# A nanobody at the surface of ribosomal protein uL29

Target, large ribosomal subunit protein uL29 from the Asgard group: MATLKMREIRYMTAVQRKNQLKRLHKDLAHLRAGISTGGSLEKPSQVKQVKKTIARILTVMKENGELESNNT

Starting nanobody: QVQLQESGGGLVAAGGSLRLSCAASGNTDGINTMGWYRQAPGKERELVASILVAGRTAYADSVKGRFTISRDNAKNTVYLAMASLKPEDTAVYYCAATVGPALFPPAVREKEYDYWGQGTQVTVSS

The two are predicted to dock like this:
């Protein structure tokens, strides 16, 4: 199962990256709930892939100044 | 809100070709994945092809080698070039789009698509 590559993440717009990040947090929560209830995750590599993809998106967002906070 | 408008459907003889287009309008900035589904009478709707904003594609096995999906991100339009058409390709073809998931492309499941077009009929006569 192929994850997003850095080139694909950099190709996205800021809105597209934000949408991906939101969905990936949702996916991560679902994977963790399945692991804790099923006990069988056959996919611990999916959790790692999701975390890695989140980190990659955050890196690009930081480089582009897309993580500005309104609480400054 | 996003609206999807399909065009290019019609009647074609077996062995022929058609090219479908789907234009997205409205707040399209967040769309990551677009795709084509089809539904023949009495059957479940099935994936035909999908494409990420960055260009990665996937195809159903039944259409590999005959159909090509492409997209023009500047126009927010996706195309499906269909060649070597068979009577079993007869269906209503739907354009679909989502702002959300691209983690496991192109395996985005049908229920994860946020927006759907009204469909365009493709009929392949024997």
């Amino acid at each position: 199962m192929a994850t997003l590559k850095m080139r694909e993440i950099r190709y996205m717009t800021a809105v597209q990256r934000k949408n991906q990040l939101k969905r990936l947090h949702k996916d991560l929560a679902h994977l963790r709930a399945g692991i804790s209830t099923g006990g069988s995750l056959e996919k611990p590599s999916q959790v790692k892939q999701v975390k890695k993809t989140i980190a990659r998106i955050l890196t690009v967002m930081k480089e582009n100044g897309e993580l500005e906070s309104n609480n400054t | 809100q996003v609206q999807l408008q399909e065009s290019g459907g019609g009647l074609v003889a077996a062995g022929g070709s058609l090219r479908l287009s789907c234009a997205a309008s409205g707040n399209t900035d967040g769309i990551n994945t677009m795709g084509w589904y089809r539904q023949a009478p009495g059957k479940e709707r099935e994936l035909v092809a999908s494409i990420l904003v960055a260009g990665r594609t996937a195809y159903a096995d039944s259409v590999k080698g005959r159909f090509t999906i492409s997209r023009d991100n500047a126009k927010n339009t996706v195309y499906l070039a269909m060649a070597s058409l068979k009577p079993e390709d007869t269906a209503v073809y739907y354009c679909a789009a989502t702002v959300g998931p691209a983690l496991f492309p192109p395996a985005v499941r049908e229920k994860e698509y946020d927006y759907w077009g009204q469909g365009t009929q493709v009929t392949v006569s024997s």

The site covers the target's N-terminal end and nearby helical surfaces. Initially, the nanobody's CDR1 loop lies against target Gln16, Asn19 and Gln20, CDR2 against Glu8 and Tyr11, and CDR3 reaches Arg23, Leu24 and Thr53. Numbering runs sequentially along each chain, with no antibody scheme.

All structures and outcomes here are model predictions, untested by experiment. Each variant changes the nanobody and is compared with the parent, the best design up to that point.

## The CDR loops across the site

Problem: What do L103Y and E112D do together in CDR3?

Solution: They are predicted to strengthen binding, and this variant becomes the parent. Leu103 packs against target Leu24 and Thr53, while the larger Tyr103 keeps Leu24 and reaches Thr3 and Val50. Position 112 only grazes target Arg23 with either acid. The aromatic ring is the likelier contributor, though neither change is tested alone.

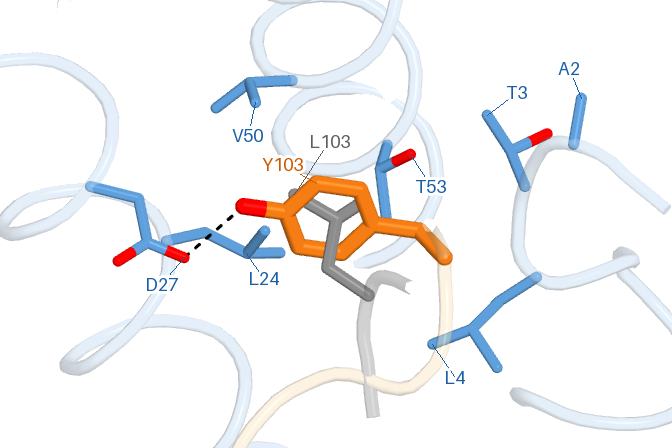
L103Y near target Thr3, Leu24, Val50 and Thr53, with the old side chain gray, the new one orange and target residues blue. Only one of the repeated predictions is pictured each time, with dashes for its possible hydrogen bonds; the discussion ignores those that don't recur across predictions.

Problem: How does N32D in CDR1 fare?

Solution: It is predicted to weaken binding greatly. Asn32 rests against target Gln20, but with Asp32 no reliable pose emerges. Trading a neutral amide for a charge may be costly in this parent's arrangement.

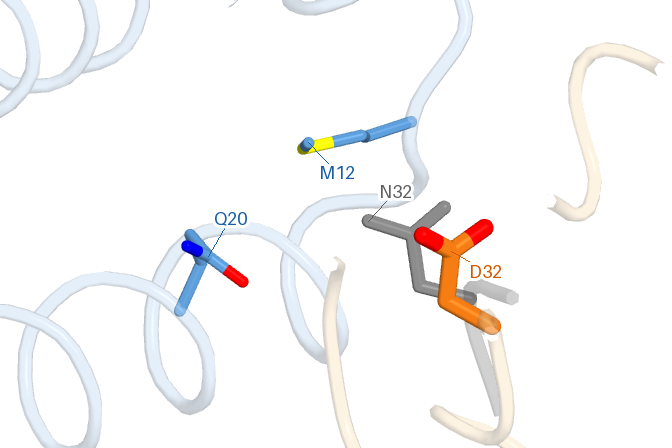
N32D with target Met12 and Gln20.

Problem: What follows from G55L in CDR2 with P105E in CDR3?

Solution: The pair is predicted to strengthen binding and is carried forward. Gly55 has no lasting contact, whereas Leu55 offers a nonpolar surface to the ring of target Tyr11. Pro105 brushes target Met1 and Ala2; Glu105 makes no consistent contact.

The pose also shifts. Binder Val53 gains target Met12, and binder Ala54 moves from Tyr11 to Leu4. Binder Arg56 adds a hydrogen bond to the target's Ala2 backbone and escapes the like charge of Lys5, while binder Ile31 loses its backbone bond to target Gln16. The benefit may come from this whole rearrangement.

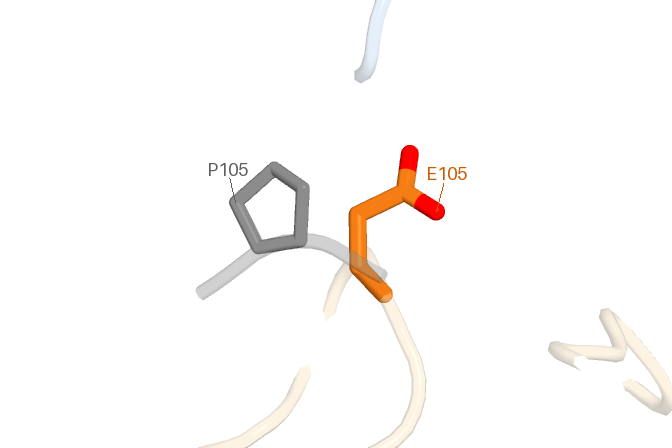
P105E, with the old binder superimposed on the new pose.

Problem: What is the effect of F104I in CDR3?

Solution: Binding is predicted to weaken sharply. Phe104 nestles against target Thr3, Leu4, Gln49 and Thr53, and the isoleucine variant has no dependable pose. Both residues are hydrophobic, so the ring's size and flat shape probably matter.

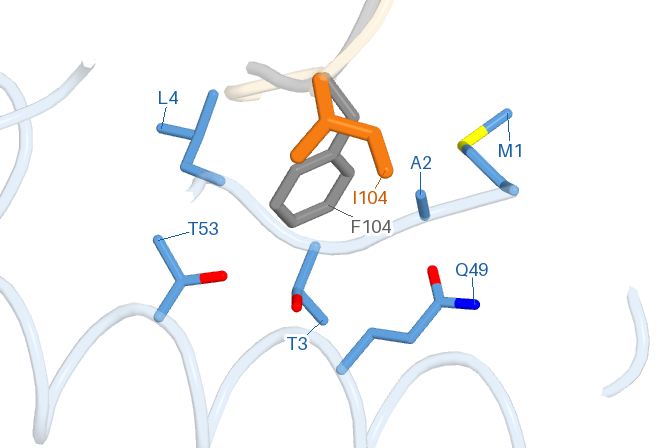
F104I among target Thr3, Leu4, Gln49 and Thr53.

Problem: What happens with G30S and Y103L?

Solution: Together they are predicted to weaken binding substantially. Position 30 skims target Asn19 and Arg23 either way. In this parent, Tyr103 lies against target Gln20, Arg23, Leu24 and Asp27, hydrogen bonding to Asp27 and the Arg23 backbone. Leu103, lacking ring and hydroxyl, holds none of these, which probably explains much of the loss. Binder Phe104 also loses target Thr3.

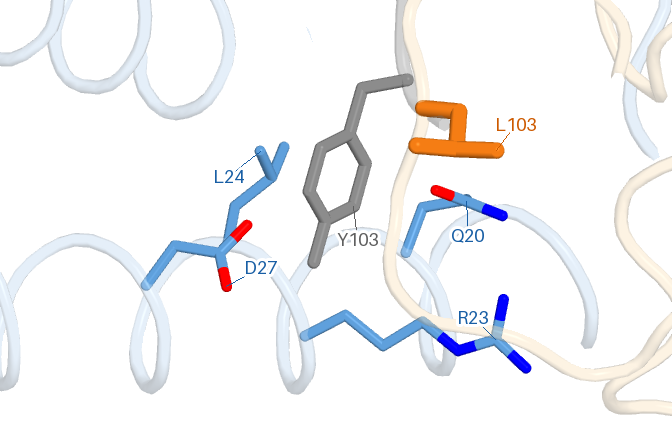
Y103L beside target Gln20, Arg23, Leu24 and Asp27.

## CDR2 and the target's N-terminal end

Problem: How do L52G and F104W compare with the parent?

Solution: This variant is predicted to weaken binding. Position 52 has no stable target contact before or after. Trp104 keeps target Leu4 and Thr53, trades Thr3 and Gln49 for Leu24, and hydrogen bonds to the Ala2 backbone. Binder Tyr103 gains target Met1, but binder Ala54 and Arg56 both lose target Leu4, and Arg56 loses its bond to Ala2. Either the bulkier ring or a more flexible CDR2 could be responsible.

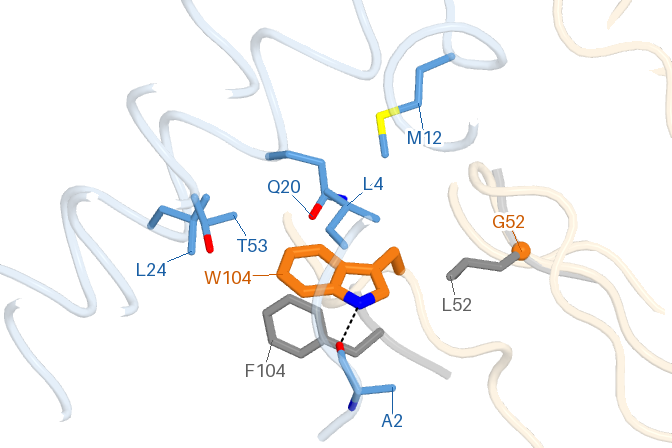
F104W and L52G near target Ala2, Leu4, Leu24 and Thr53, with the old binder superimposed on the new pose.

Problem: What comes of A54F with V99Q?

Solution: A large weakening of binding is predicted. In the parent, Ala54 touches target Leu4 and the Val99 backbone hydrogen bonds to target Arg23. The variant finds no convincing pose. Phenylalanine may crowd a space suited to a methyl group, although Gln99 could also disturb CDR3.

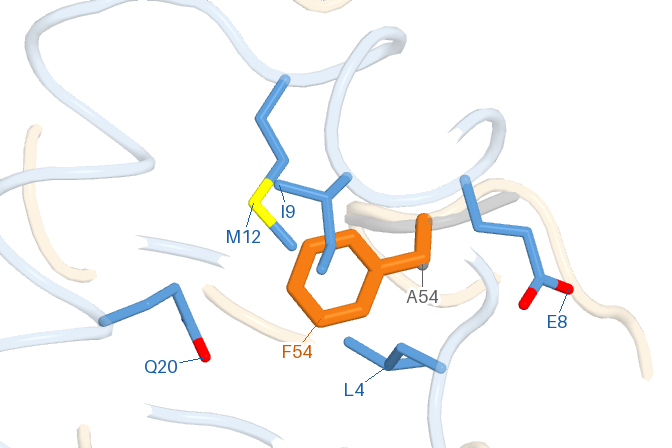
A54F near target Leu4, Glu8 and Met12, with the variant superimposed on the parent's pose.

Problem: What does R56N do?

Solution: This single change is predicted to weaken binding severely. Arg56 forms a salt bridge with target Glu8, packs against Leu4 and Glu8, and hydrogen bonds to the backbones of Ala2 and Thr3. With asparagine, the model cannot place the binder reliably, probably because a short, neutral side chain lacks the necessary reach and charge.

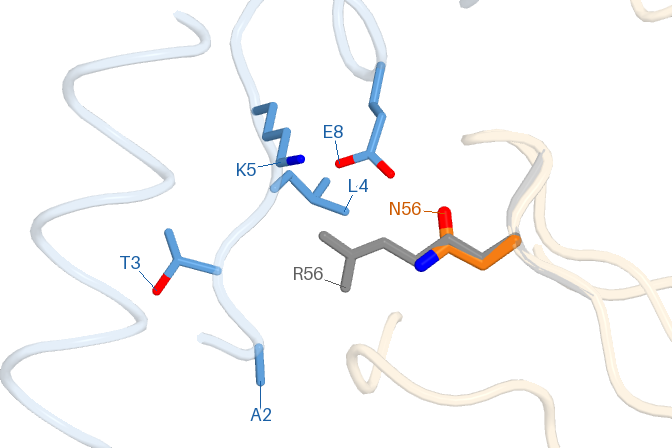
R56N beside target Ala2, Thr3, Leu4 and Glu8, with the variant superimposed on the parent's pose.

Problem: How do L52N and A54P fare?

Solution: They are predicted to weaken binding greatly. Leu52 has no regular target contact and Ala54 meets target Leu4, but the variant yields no trustworthy pose. Proline restricts the backbone and asparagine removes nonpolar bulk, so either might reshape CDR2.

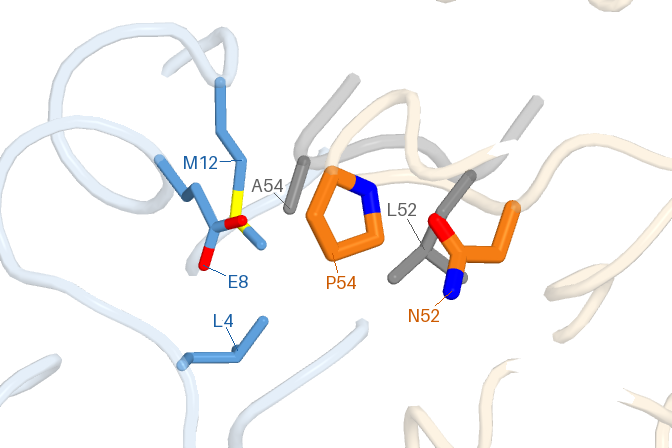
A54P and L52N near target Leu4, Glu8 and Met12.

## Around target Arg23 and Tyr11

Problem: What happens when G30L accompanies N32D?

Solution: The combination is predicted to strengthen binding, giving a new parent. Where Gly30 only grazes target Asn19 and Arg23, Leu30 packs against both, and its backbone hydrogen bonds to Arg23. Asp32 gives up the Asn32 hydrogen bond to target Gln20 and only lightly touches Gln20 and Arg23. Binder Pro101 gains packing with target Arg23, and binder Tyr103 bonds to the target's Leu24 backbone.

Since N32D alone fares badly in an earlier parent, leucine is the more plausible source of the gain, but the backgrounds differ.

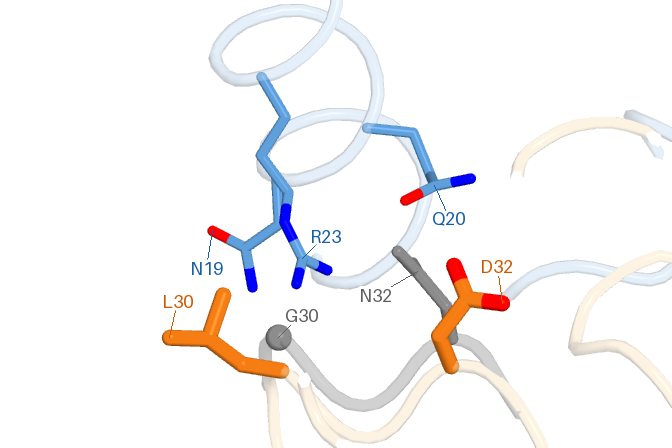
G30L and N32D with target Asn19, Gln20 and Arg23.

Problem: What is the result of A102G with Y103L?

Solution: Binding is predicted to weaken markedly. The parent's Ala102 backbone bonds to target Ser40, while Tyr103 packs against and hydrogen bonds to target Arg23, Leu24 and Asp27, also touching Leu41. No credible pose remains in the variant. Losing tyrosine is a likely cause, and glycine may loosen the loop further.

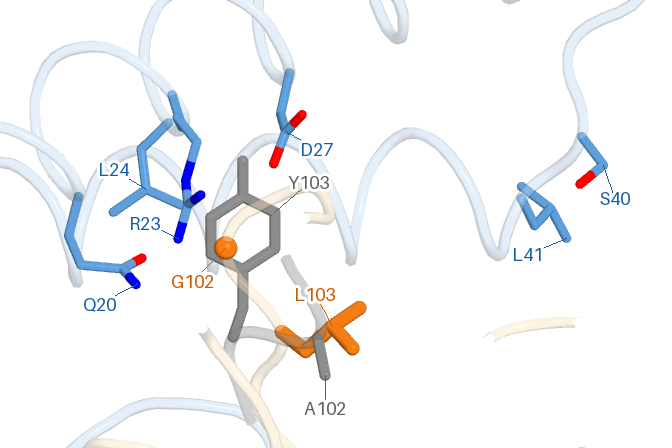
Y103L and A102G near target Arg23, Leu24, Asp27, Ser40 and Leu41.

Problem: What do L55Y and E105I bring?

Solution: They are predicted to weaken binding considerably. Tyr55 packs against target Tyr11 as leucine does, and Ile105 loses the faint contact of Glu105 with target Met1 and Ala2. Binder Asp32 gains polar contacts with target Gln20 and Arg23, and binder Phe104 reaches target Ala2. However, binder Ala54 and Arg56 lose target Leu4, and Arg56 its Ala2 bond, suggesting that CDR2 sits less well.

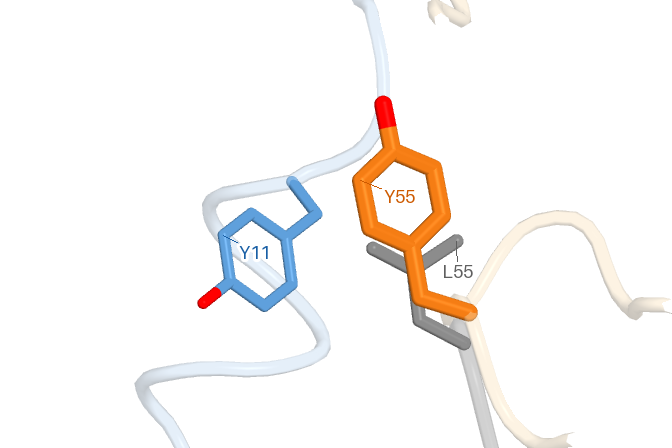
L55Y beside target Tyr11.

Problem: How does P101Q compare?

Solution: It is predicted to leave binding about the same, so the parent stays. Pro101 packs against target Arg23, whereas Gln101 merely brushes Arg23 and Ser40. The backbones of binder Leu30 and Val99 lose their bonds to target Arg23, but a new salt bridge to it from binder Asp32 may compensate.

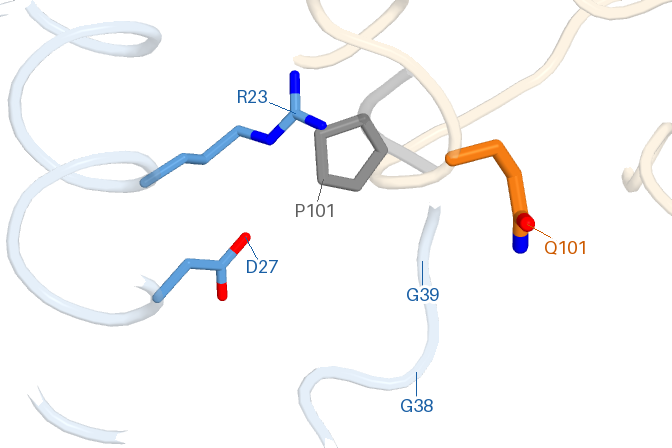
P101Q near target Arg23, Asp27, Gly38 and Gly39.

Problem: What follows from L30K with Y103D?

Solution: The variant is predicted to weaken binding greatly. Lys30 keeps the backbone bond to target Arg23 but loses leucine's packing. Asp103 retains none of tyrosine's contacts. Each change plausibly puts a like charge near the target's own, lysine by Arg23 and aspartate by Asp27. CDR2 again loses contacts with target Ala2 and Leu4, despite gains by binder Asp32 and Phe104.

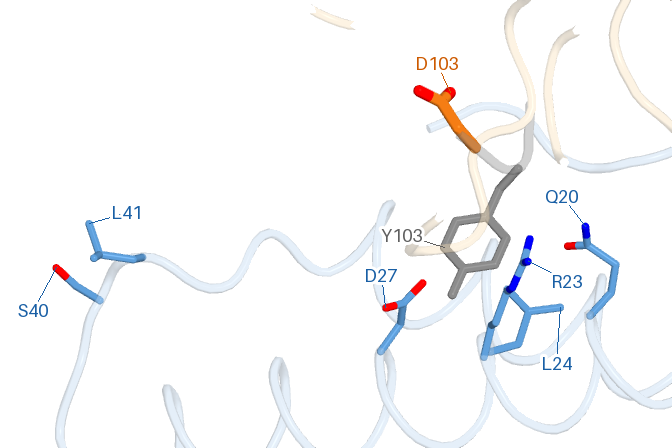
Y103D among target Arg23, Leu24, Asp27 and Leu41.

## Along CDR3

Problem: What is the effect of T98S?

Solution: It is predicted to strengthen binding and joins the parent. Neither threonine nor serine makes lasting contact with the target here, so the contacts do not explain the gain.

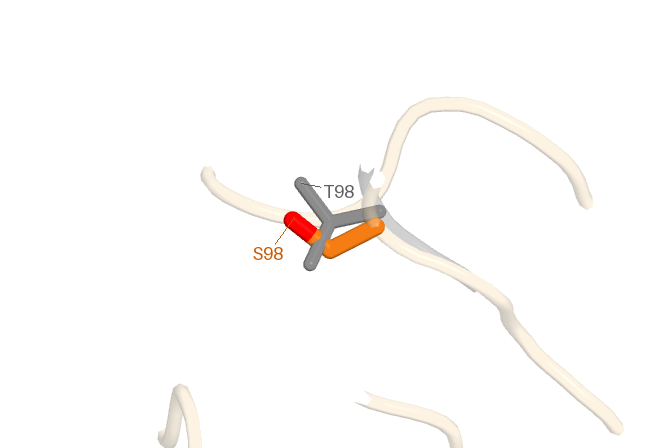
T98S, with no target residue close enough to draw.

Problem: How do G100L and F104L fare?

Solution: Binding is predicted to weaken sharply. Gly100 has no steady partner, but Phe104 is surrounded by target Met1, Thr3, Leu4, Leu41, Gln49 and Thr53. The variant has no reliable pose. Leucine, like isoleucine, may fill this space poorly, though replacing glycine could also strain the loop.

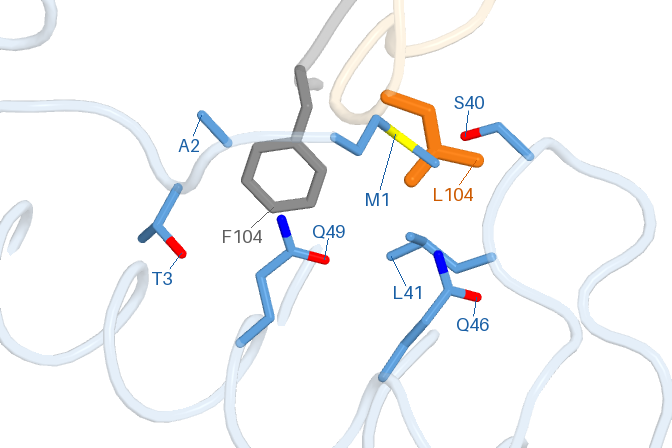
F104L near target Met1, Thr3, Leu41 and Gln49, with the variant superimposed on the parent's pose.

Problem: What do V99T and P101R do?

Solution: Predicted binding is essentially unchanged, and neither is kept. Thr99 preserves valine's backbone bond to target Arg23. Arg101 keeps proline's packing against Arg23 and adds a salt bridge to target Asp27, plus hydrogen bonds to Thr37, Gly38 and Ser40. Binder Asp32 also pairs with target Arg23. Meanwhile, binder Ala102 and Tyr103 lose their bonds to target Ser40 and Leu24, respectively, perhaps offsetting these gains.

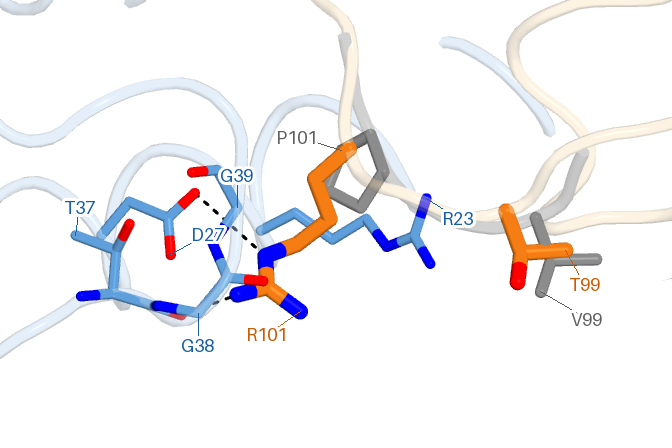
P101R and V99T near target Arg23, Asp27, Thr37 and Gly38.

Problem: What happens with E110P?

Solution: It is predicted to make little difference to binding, and the parent is retained. Neither residue engages the target, and the loop apparently tolerates proline here.

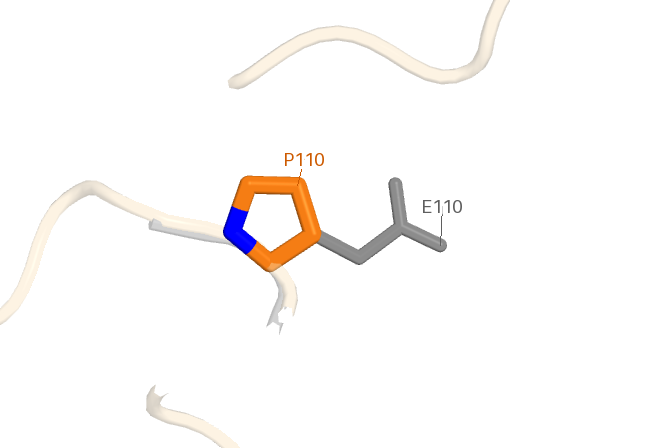
E110P, with no target residue close enough to draw.

## The whole interface

The best design carries G30L, N32D, G55L, T98S, L103Y, P105E and E112D. It is predicted to bind far more strongly than the starting nanobody, with a confidently modelled interface.

Final nanobody: QVQLQESGGGLVAAGGSLRLSCAASGNTDLIDTMGWYRQAPGKERELVASILVALRTAYADSVKGRFTISRDNAKNTVYLAMASLKPEDTAVYYCAASVGPAYFEPAVREKDYDYWGQGTQVTVSS

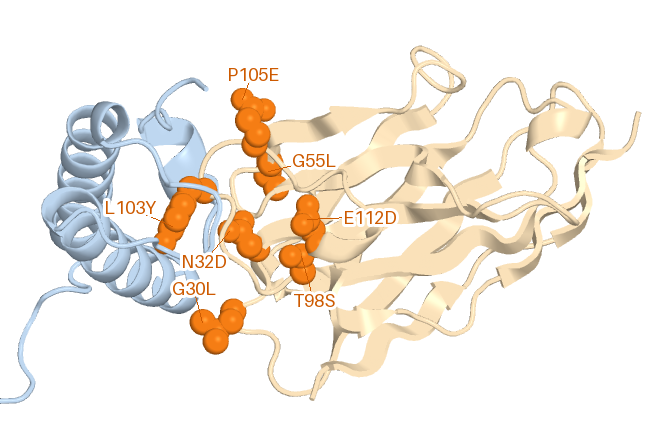
The final complex, with the target pale blue, the binder pale orange and side chains differing from the start as orange spheres.

The predictions favor a long, positive arginine at binder position 56, facing target Glu8 and the N-terminal backbone, and phenylalanine at 104, among target Leu4, Leu41 and Thr53. Single changes support both most directly. Evidence from paired changes favors tyrosine at 103 for packing and hydrogen bonding around target Leu24 and Asp27, leucine at 30 against target Asn19 and Arg23, and leucine at 55 against target Tyr11.

The predictions also favor keeping binder Leu52 and the small Ala54, and using serine at 98, while positions 101 and 110 appear tolerant. They argue against shortening and neutralizing Arg56, replacing the rings at 103 and 104 with smaller side chains, or introducing Asp32 without Leu30. Extra polar contacts alone do not ensure stronger predicted binding, especially when CDR2 loses its hold on target Ala2 and Leu4.